# Side-chain changes in a nanobody against a Mesonia STAS/SEC14 protein

The nanobody covers a mostly helical surface of a STAS/SEC14 domain-containing protein from Mesonia. One helical stretch presents lysines at one end, glutamates at the other and a largely nonpolar patch between them. Another helical segment and nearby loops complete the site.

Target sequence, which may be one domain of the protein: MKHQLYFGNFYFFDNFIVAEMHKGVFFDWKKATIVIELAEAFYGENSIPHYISNRKNKYFVNPADWTNFFQLGYKIKSYIVIHKTKSSLFNFKFEKMFFKGKTLQFYNLHNAVTWINSFELQE

Starting nanobody: EVQLVESGGGLVQPGGSLTLSCAASGFTFSDYIMAWYRQAPGKKRELVAYILRSGNARYMKSVKGRFTISRDNAKNSVYLQMNSLRAEDTAVYYCAAFSLLNEDEYWGQGTLVTVSS

Backbone model:
Amino acid sequence: MKHQLYFGNFYFFDNFIVAEMHKGVFFDWKKATIVIELAEAFYGENSIPHYISNRKNKYFVNPADWTNFFQLGYKIKSYIVIHKTKSSLFNFKFEKMFFKGKTLQFYNLHNAVTWINSFELQE
Amino acid sequence: EVQLVESGGGLVQPGGSLTLSCAASGFTFSDYIMAWYRQAPGKKRELVAYILRSGNARYMKSVKGRFTISRDNAKNSVYLQMNSLRAEDTAVYYCAAFSLLNEDEYWGQGTLVTVSS
């Protein structure tokens, strides 16, 4: 299922979300709450998807917002980043400092989805 | 004109309870995510709880288990039931509404809660 939001495109699959932000977006807590609303509608309150940040465009996030996510009981199985540049990797490094859980990085979406499928089969 | 009006604040002893109310007008209430924030003297405004359009609620750890957020779409109102209040809960409490369609957000003027002996 695809949702075109004012700040990006979000694709909801059985076990994972693919997020693609528009260029120059500052992804903050309010935008995250919108995505959480859509995810809860798609997966239900107790279903826990993987989250893929497919960084086709440069965008910004406040790493401290991860503290709020954890305090609010933000639920994802893994935080996965698809990146092509050092700047997107640099931002991911800071986000990892605040995220509690499994984090991975890949150069393309296919490899991320392949990993998720393997992970879900072992569970 | 969009309005969010908080009420129910006051002075309460530690361990006590209060219910805050927020009455909304001037927008389609059921289309908005509603939240409570608070600001203690000399502190930054912080999120307390929010409630999705579905009625699903989320709480910061400092209040989880003690506070309950709810909404009544028929009355265009959001509530915060605060139990087991502590001195550190003393703050001005703000009601907020967030659009799903754009950067629009609306804020109330706040209601003061003082927890003191």

All structures and binding effects described here are computed, and nothing has been measured. Numbering runs sequentially along each chain and follows no antibody scheme.

At the start, the binder's CDR2 faces target E37 and E40, CDR1 rests on target T33 and I34, and CDR3 reaches target Y6, K30, K31 and I34. Framework residues lie against target W29, Q71 and L72. Each candidate makes one change to the working design, meaning the best sequence so far.

## Y59I

Binder Y59, in CDR2, only grazes target Q71 and L72. With isoleucine there, the candidate scores about level with the starting design, which stays in place. I59 is just as peripheral, and a new backbone hydrogen bond between binder K61 and target Q71 brings no evident benefit.

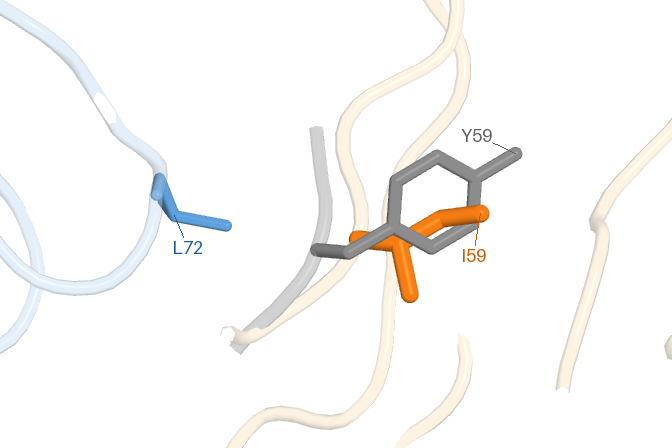
Y59I beside target L72, with the old side chain in gray, the new one in orange and the target in blue. Each close-up shows one of several predicted models, with close polar atoms joined by dashes; some don't hold up in repeat predictions, and the text doesn't count them.

## Y59W

The same tyrosine, at the fringe of target Q71 and L72, becomes tryptophan. Predicted binding is essentially unchanged, so Y59 stays. The larger ring still hardly reaches either residue, which suggests that this side chain is too far from the surface to matter much.

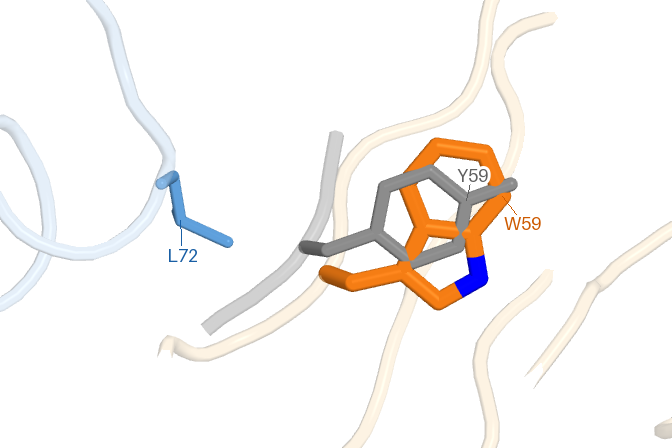
Y59W, shown with target L72.

## N102S

In CDR3, serine replaces N102, which makes a backbone hydrogen bond to target Y6. This candidate scores below the working design and is dropped. It has no reliable modelled position on the target. Serine could in principle keep a backbone bond, so the asparagine side chain may help shape the loop.

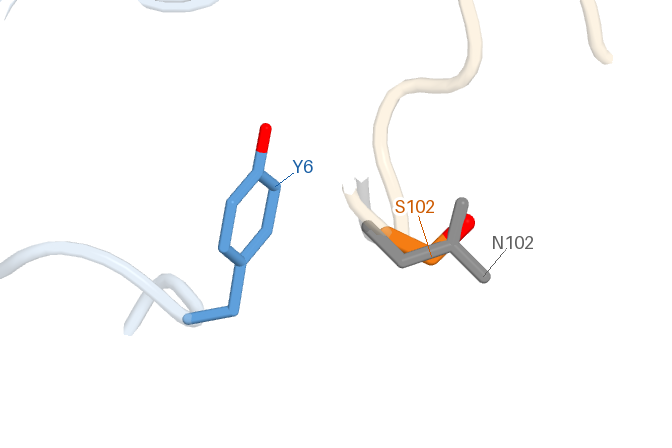
N102S next to target Y6.

## N102Y

Binder N102, with its backbone bond to target Y6, now becomes tyrosine. The result is a poorer predicted binder whose placement is uncertain, and N102 remains. Since both a smaller and a larger residue lose ground, the loop may depend on asparagine's particular conformational preferences.

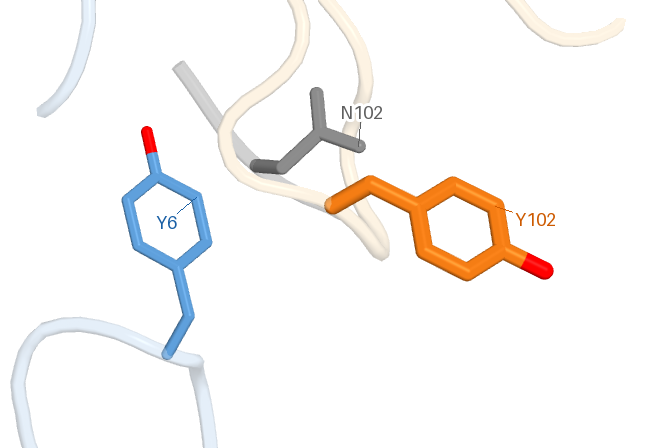
N102Y next to target Y6.

## E103M

Methionine replaces CDR3 residue E103, which lies against target Y6 and forms a salt bridge with K31, although it also sits near the like charge of target D28. The candidate scores below the working design and is set aside. The complex is too uncertain to read, but losing the salt bridge plausibly costs more than relieving the repulsion gains.

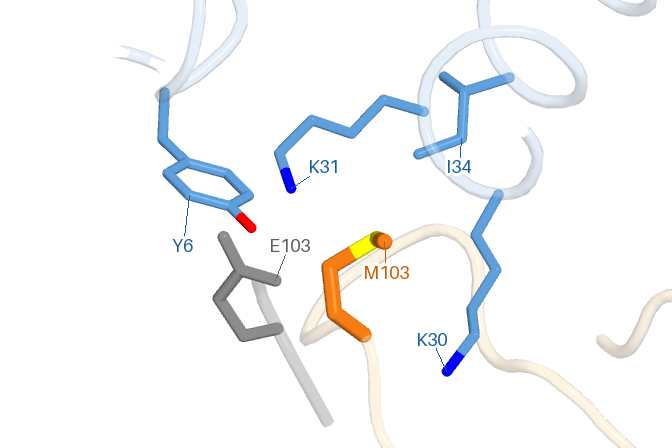
E103M among target Y6, K30, K31 and I34.

## I33M

Binder I33, in CDR1, rests on target T33 and I34. Changing it to methionine gives a poorer predicted binder, so isoleucine stays. No dependable arrangement of the complex emerges. A compact, branched side chain may fit this helical face better than a long, flexible one.

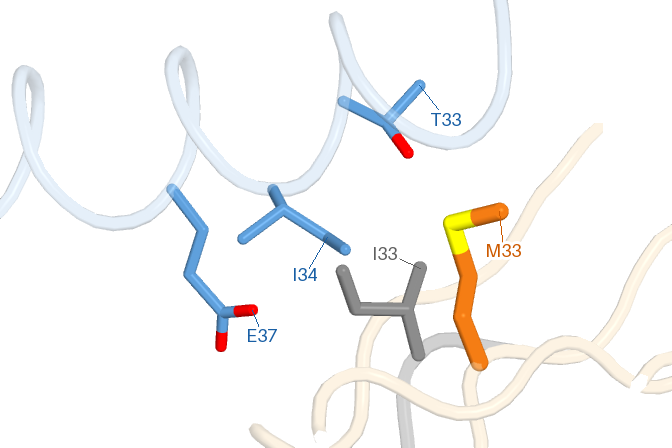
I33M with target T33, I34 and E37.

## E103I

Isoleucine takes the place of binder E103, the neighbor of target Y6 and salt-bridge partner of K31. The candidate scores below the working design, cannot be placed with confidence and is not kept. Flexible and branched hydrophobic residues both fall short here, which points to the carboxylate as the useful feature.

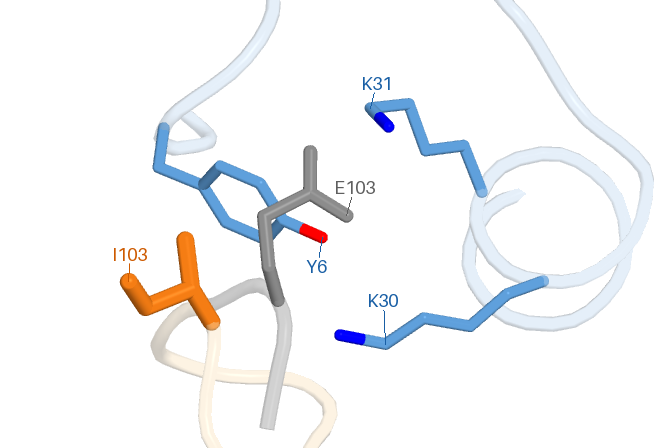
E103I with target Y6, K30 and K31.

## F98W

CDR3 residue F98, which leans on target K30, becomes tryptophan. This candidate scores far above the starting sequence and becomes the working design.

W98 still lies against target K30, but it also extends over T33 and I34 and forms hydrogen bonds to the K30 backbone and to T33. An indole offers a broader face than a phenyl ring, along with an NH donor. That combination probably suits a patch where nonpolar surface is mixed with polar groups, although this change cannot separate the packing from the hydrogen bonding.

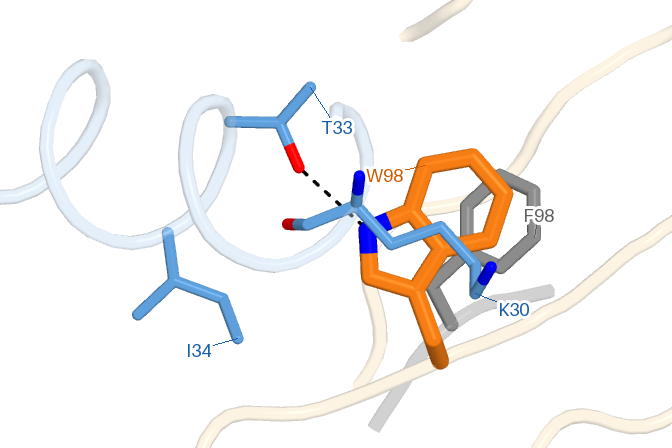
F98W against target K30, T33 and I34.

## L100T

With W98 in place, threonine replaces CDR3 residue L100, which touches target I34. The candidate is a better predicted binder, and T100 is carried forward. It touches the same isoleucine, so the contacts alone do not explain the gain. A shorter side chain, branched close to the backbone, may sit more comfortably in this space.

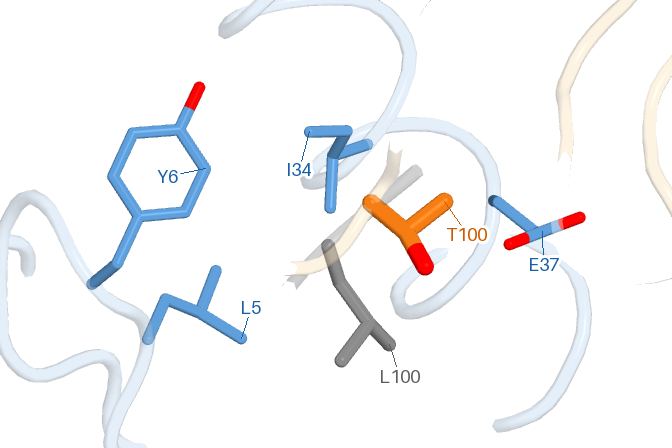
L100T with target L5, Y6, I34 and E37.

## R53K

Binder R53, in CDR2, engages target E37 through packing, a backbone hydrogen bond and a salt bridge. Lysine here scores about the same, and the working design keeps arginine. K53 retains the packing and backbone bond but loses the salt bridge, while binder S54 gains a backbone bond to E37. Either the new bond compensates or the salt bridge contributes little.

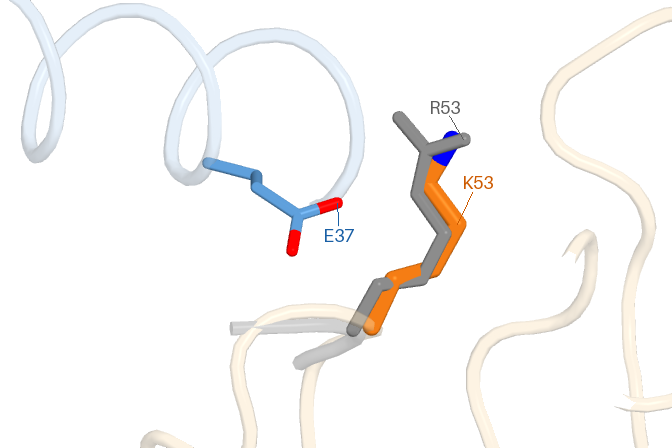
R53K beside target E37.

## L101N

CDR3 residue L101, which just brushes target Y6, becomes asparagine. Predicted binding hardly moves, and the change is not adopted. N101 makes the same glancing contact, so the interface seems to ask little of this side chain.

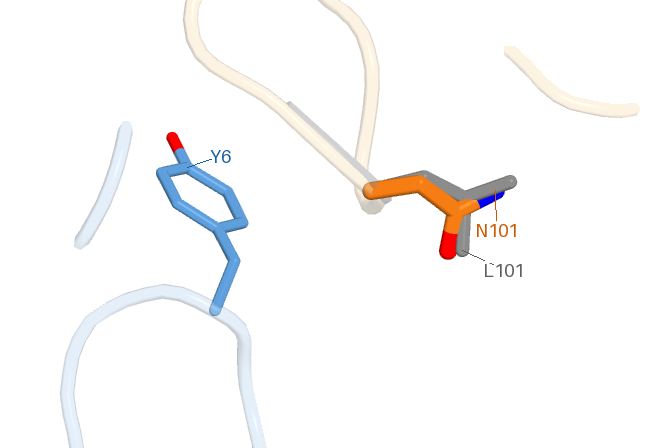
L101N near target Y6.

## S99Y

Tyrosine replaces S99, a CDR3 residue in marginal contact with target I34. The candidate is on a par with the working design, so serine stays. Despite its size, Y99 engages I34 no more closely, probably because it points away from the interface.

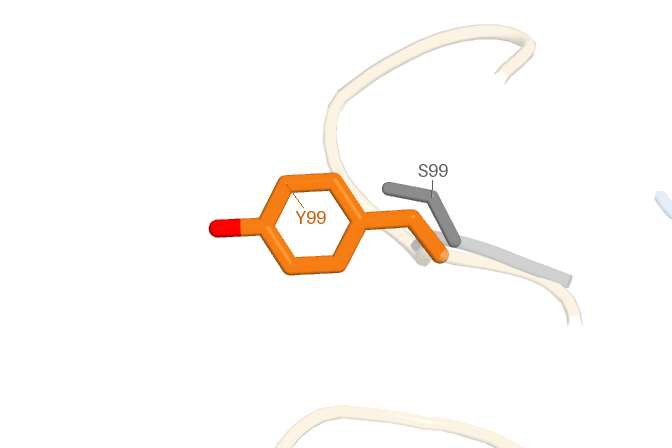
S99Y, with no target residue close enough to be drawn.

## L52N

In CDR2, L52 lies against target E37 and is changed to asparagine. The candidate scores above the working design and replaces it, adding N52 to W98 and T100.

N52 preserves the contact with target E37 and adds a hydrogen bond to E40. Asparagine is close to leucine in size, but its amide can donate hydrogen bonds to carboxylates. A small polar group is probably a better neighbor for this acidic patch than a hydrocarbon.

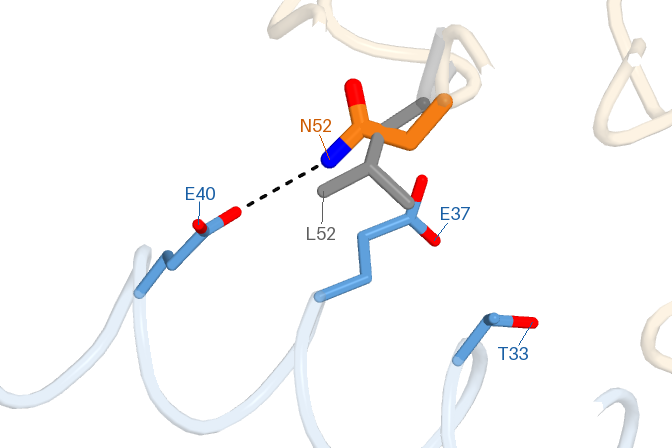
L52N with target T33, E37 and E40.

## N52F

Phenylalanine now replaces binder N52, which touches target E37 and bonds to E40. This is a poorer predicted binder, and asparagine is retained.

F52 contacts target T33, I36 and E37 but cannot make the bond to E40, and its neighbors rearrange. Binder N56 loses its bond to target E40, binder R58 its bond to the target L72 backbone, and binder L47 its contact with target W29. New hydrogen bonds link binder S54 to target E37 and binder R58 to target Y74. The bulky nonpolar ring appears to disturb more than it adds.

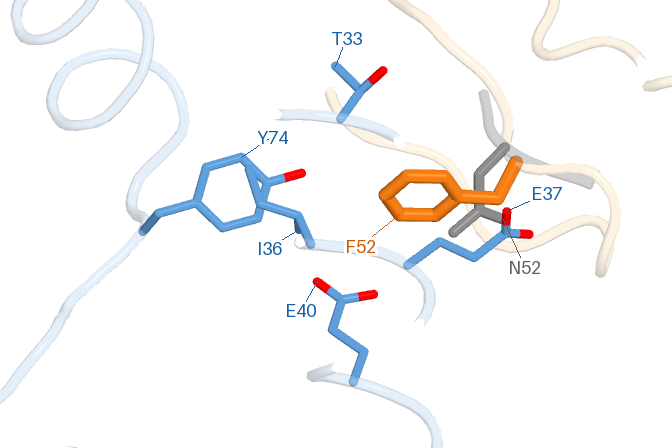
N52F among target T33, I36, E37, E40 and Y74.

## S54K

CDR2 residue S54, which scarcely reaches target E37, becomes lysine. The candidate scores about level with the working design and is not carried forward. K54 only skims target E37 and A41, and binder N56 loses its bond to target E40. The added charge finds no salt-bridge partner, which may explain why it brings nothing.

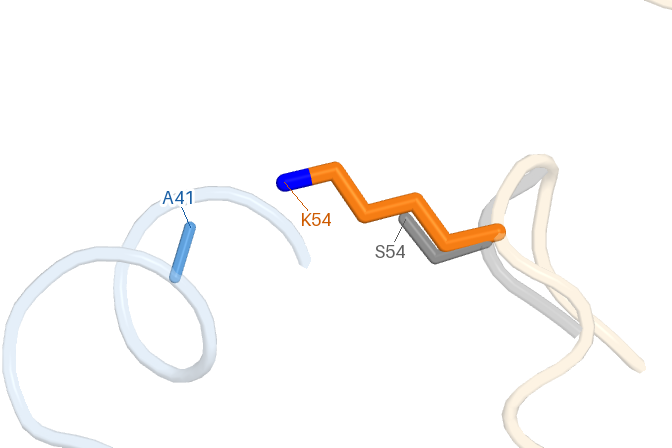
S54K near target A41.

## Y32F

Binder Y32, in CDR1, has no persistent contact with the target. Removing its hydroxyl to give phenylalanine leaves predicted binding much as it was, and tyrosine stays. F32 also remains out of contact. Binder M60 loses its packing against target N68, apparently at little cost.

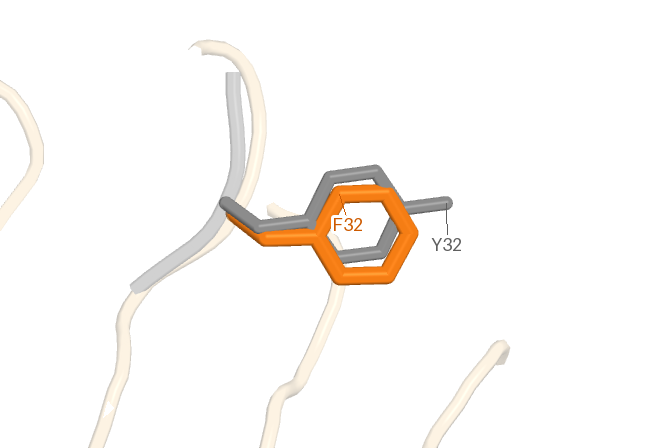
Y32F, with no target residue near enough to appear.

## N56S

Serine replaces CDR2 residue N56, which hydrogen-bonds to target E40. The two designs score alike, so N56 remains. S56 bonds to E40 as well, while binder N52 loses its own bond to that glutamate. This hints that the advantage of N52 owes something to its size and polarity, beyond that particular bond.

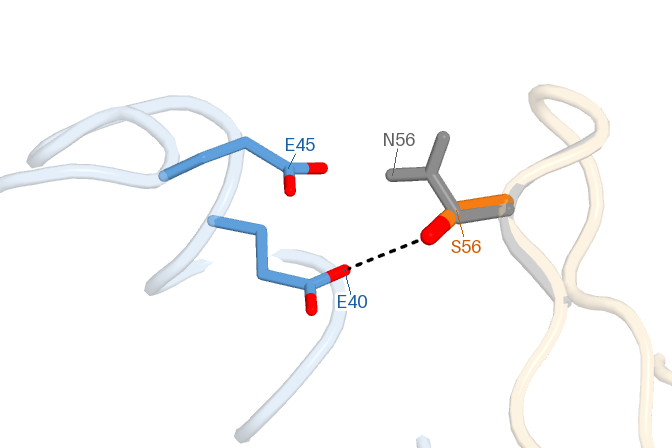
N56S with target E40 and E45.

## R58E

Binder R58, in CDR2, forms a salt bridge with target E40, bonds to the L72 backbone and lies against L72 and Y74. With the charge reversed to glutamate, the candidate scores below the working design, and arginine is kept.

E58 loses those interactions and puts a negative charge near target E40. Binder Y50 also lets go of target Y74, and binder M60 of target N68. New contacts from binder L47 to target N68 and binder K61 to target Q71 do not make up the difference. Repulsion and the loss of arginine's reach probably both contribute.

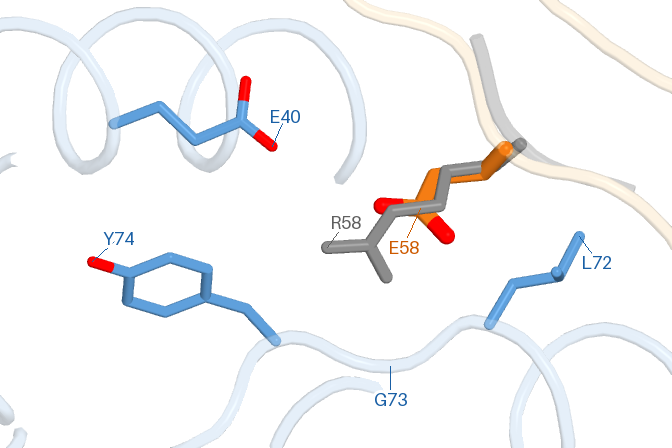
R58E with target E40, L72, G73 and Y74.

## T100V

Binder T100, resting on target I34, becomes valine, which has a methyl in place of the hydroxyl. The candidate is a comparable predicted binder, and T100 stays. V100 rests on I34 too. Threonine's edge over leucine therefore seems to come from the compact, branched shape it shares with valine.

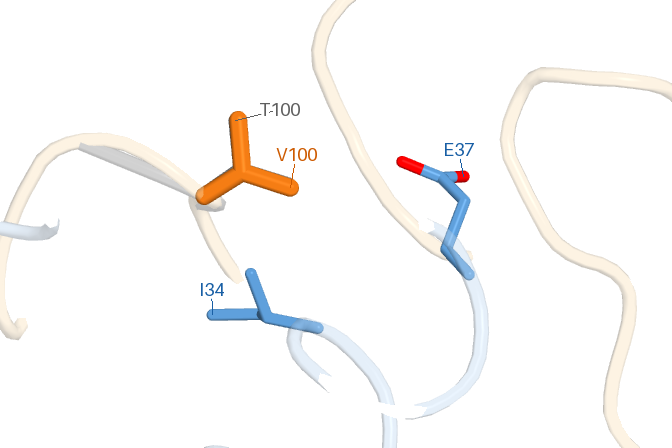
T100V beside target I34 and E37.

## The design with L52N, F98W and L100T

The best design of the series carries L52N, F98W and L100T. It is a far better predicted binder than the start, and its interface is modelled with confidence.

Final sequence: EVQLVESGGGLVQPGGSLTLSCAASGFTFSDYIMAWYRQAPGKKRELVAYINRSGNARYMKSVKGRFTISRDNAKNSVYLQMNSLRAEDTAVYYCAAWSTLNEDEYWGQGTLVTVSS

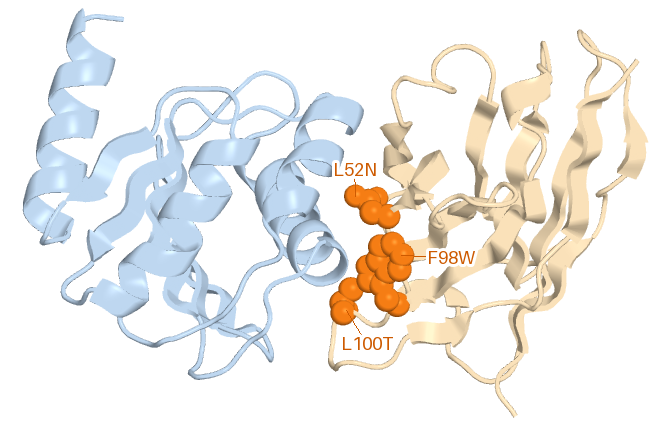
The whole final complex, with the target in pale blue, the binder in pale orange and the side chains that differ from the start as orange spheres.

## What this target wants from a binder

Over target K30, T33 and I34, the predictions favor tryptophan at binder position 98, a broad ring that can also hydrogen-bond. Nearby they favor compact, branched side chains: isoleucine over methionine at 33, and threonine or valine over leucine at 100.

At the acidic end, around target E37 and E40, they favor a small polar residue, asparagine, at binder 52 and arginine at 58. Arginine or lysine serves at 53, and asparagine or serine at 56. At the basic end, they favor binder E103 opposite target K31, with binder N102 beside target Y6. In the final model, binder E105 also pairs with target K30, and binder L47, Y50 and M60 cover the surface around target W29 and L72, though none of these binder positions is varied.

The changes tried at binder 32, 54, 59, 99 and 101 make little predicted difference. The ones to avoid, on these predictions, are a bulky nonpolar ring at 52, a negative charge at 58, serine or tyrosine at 102, and a hydrophobic replacement for the glutamate at 103.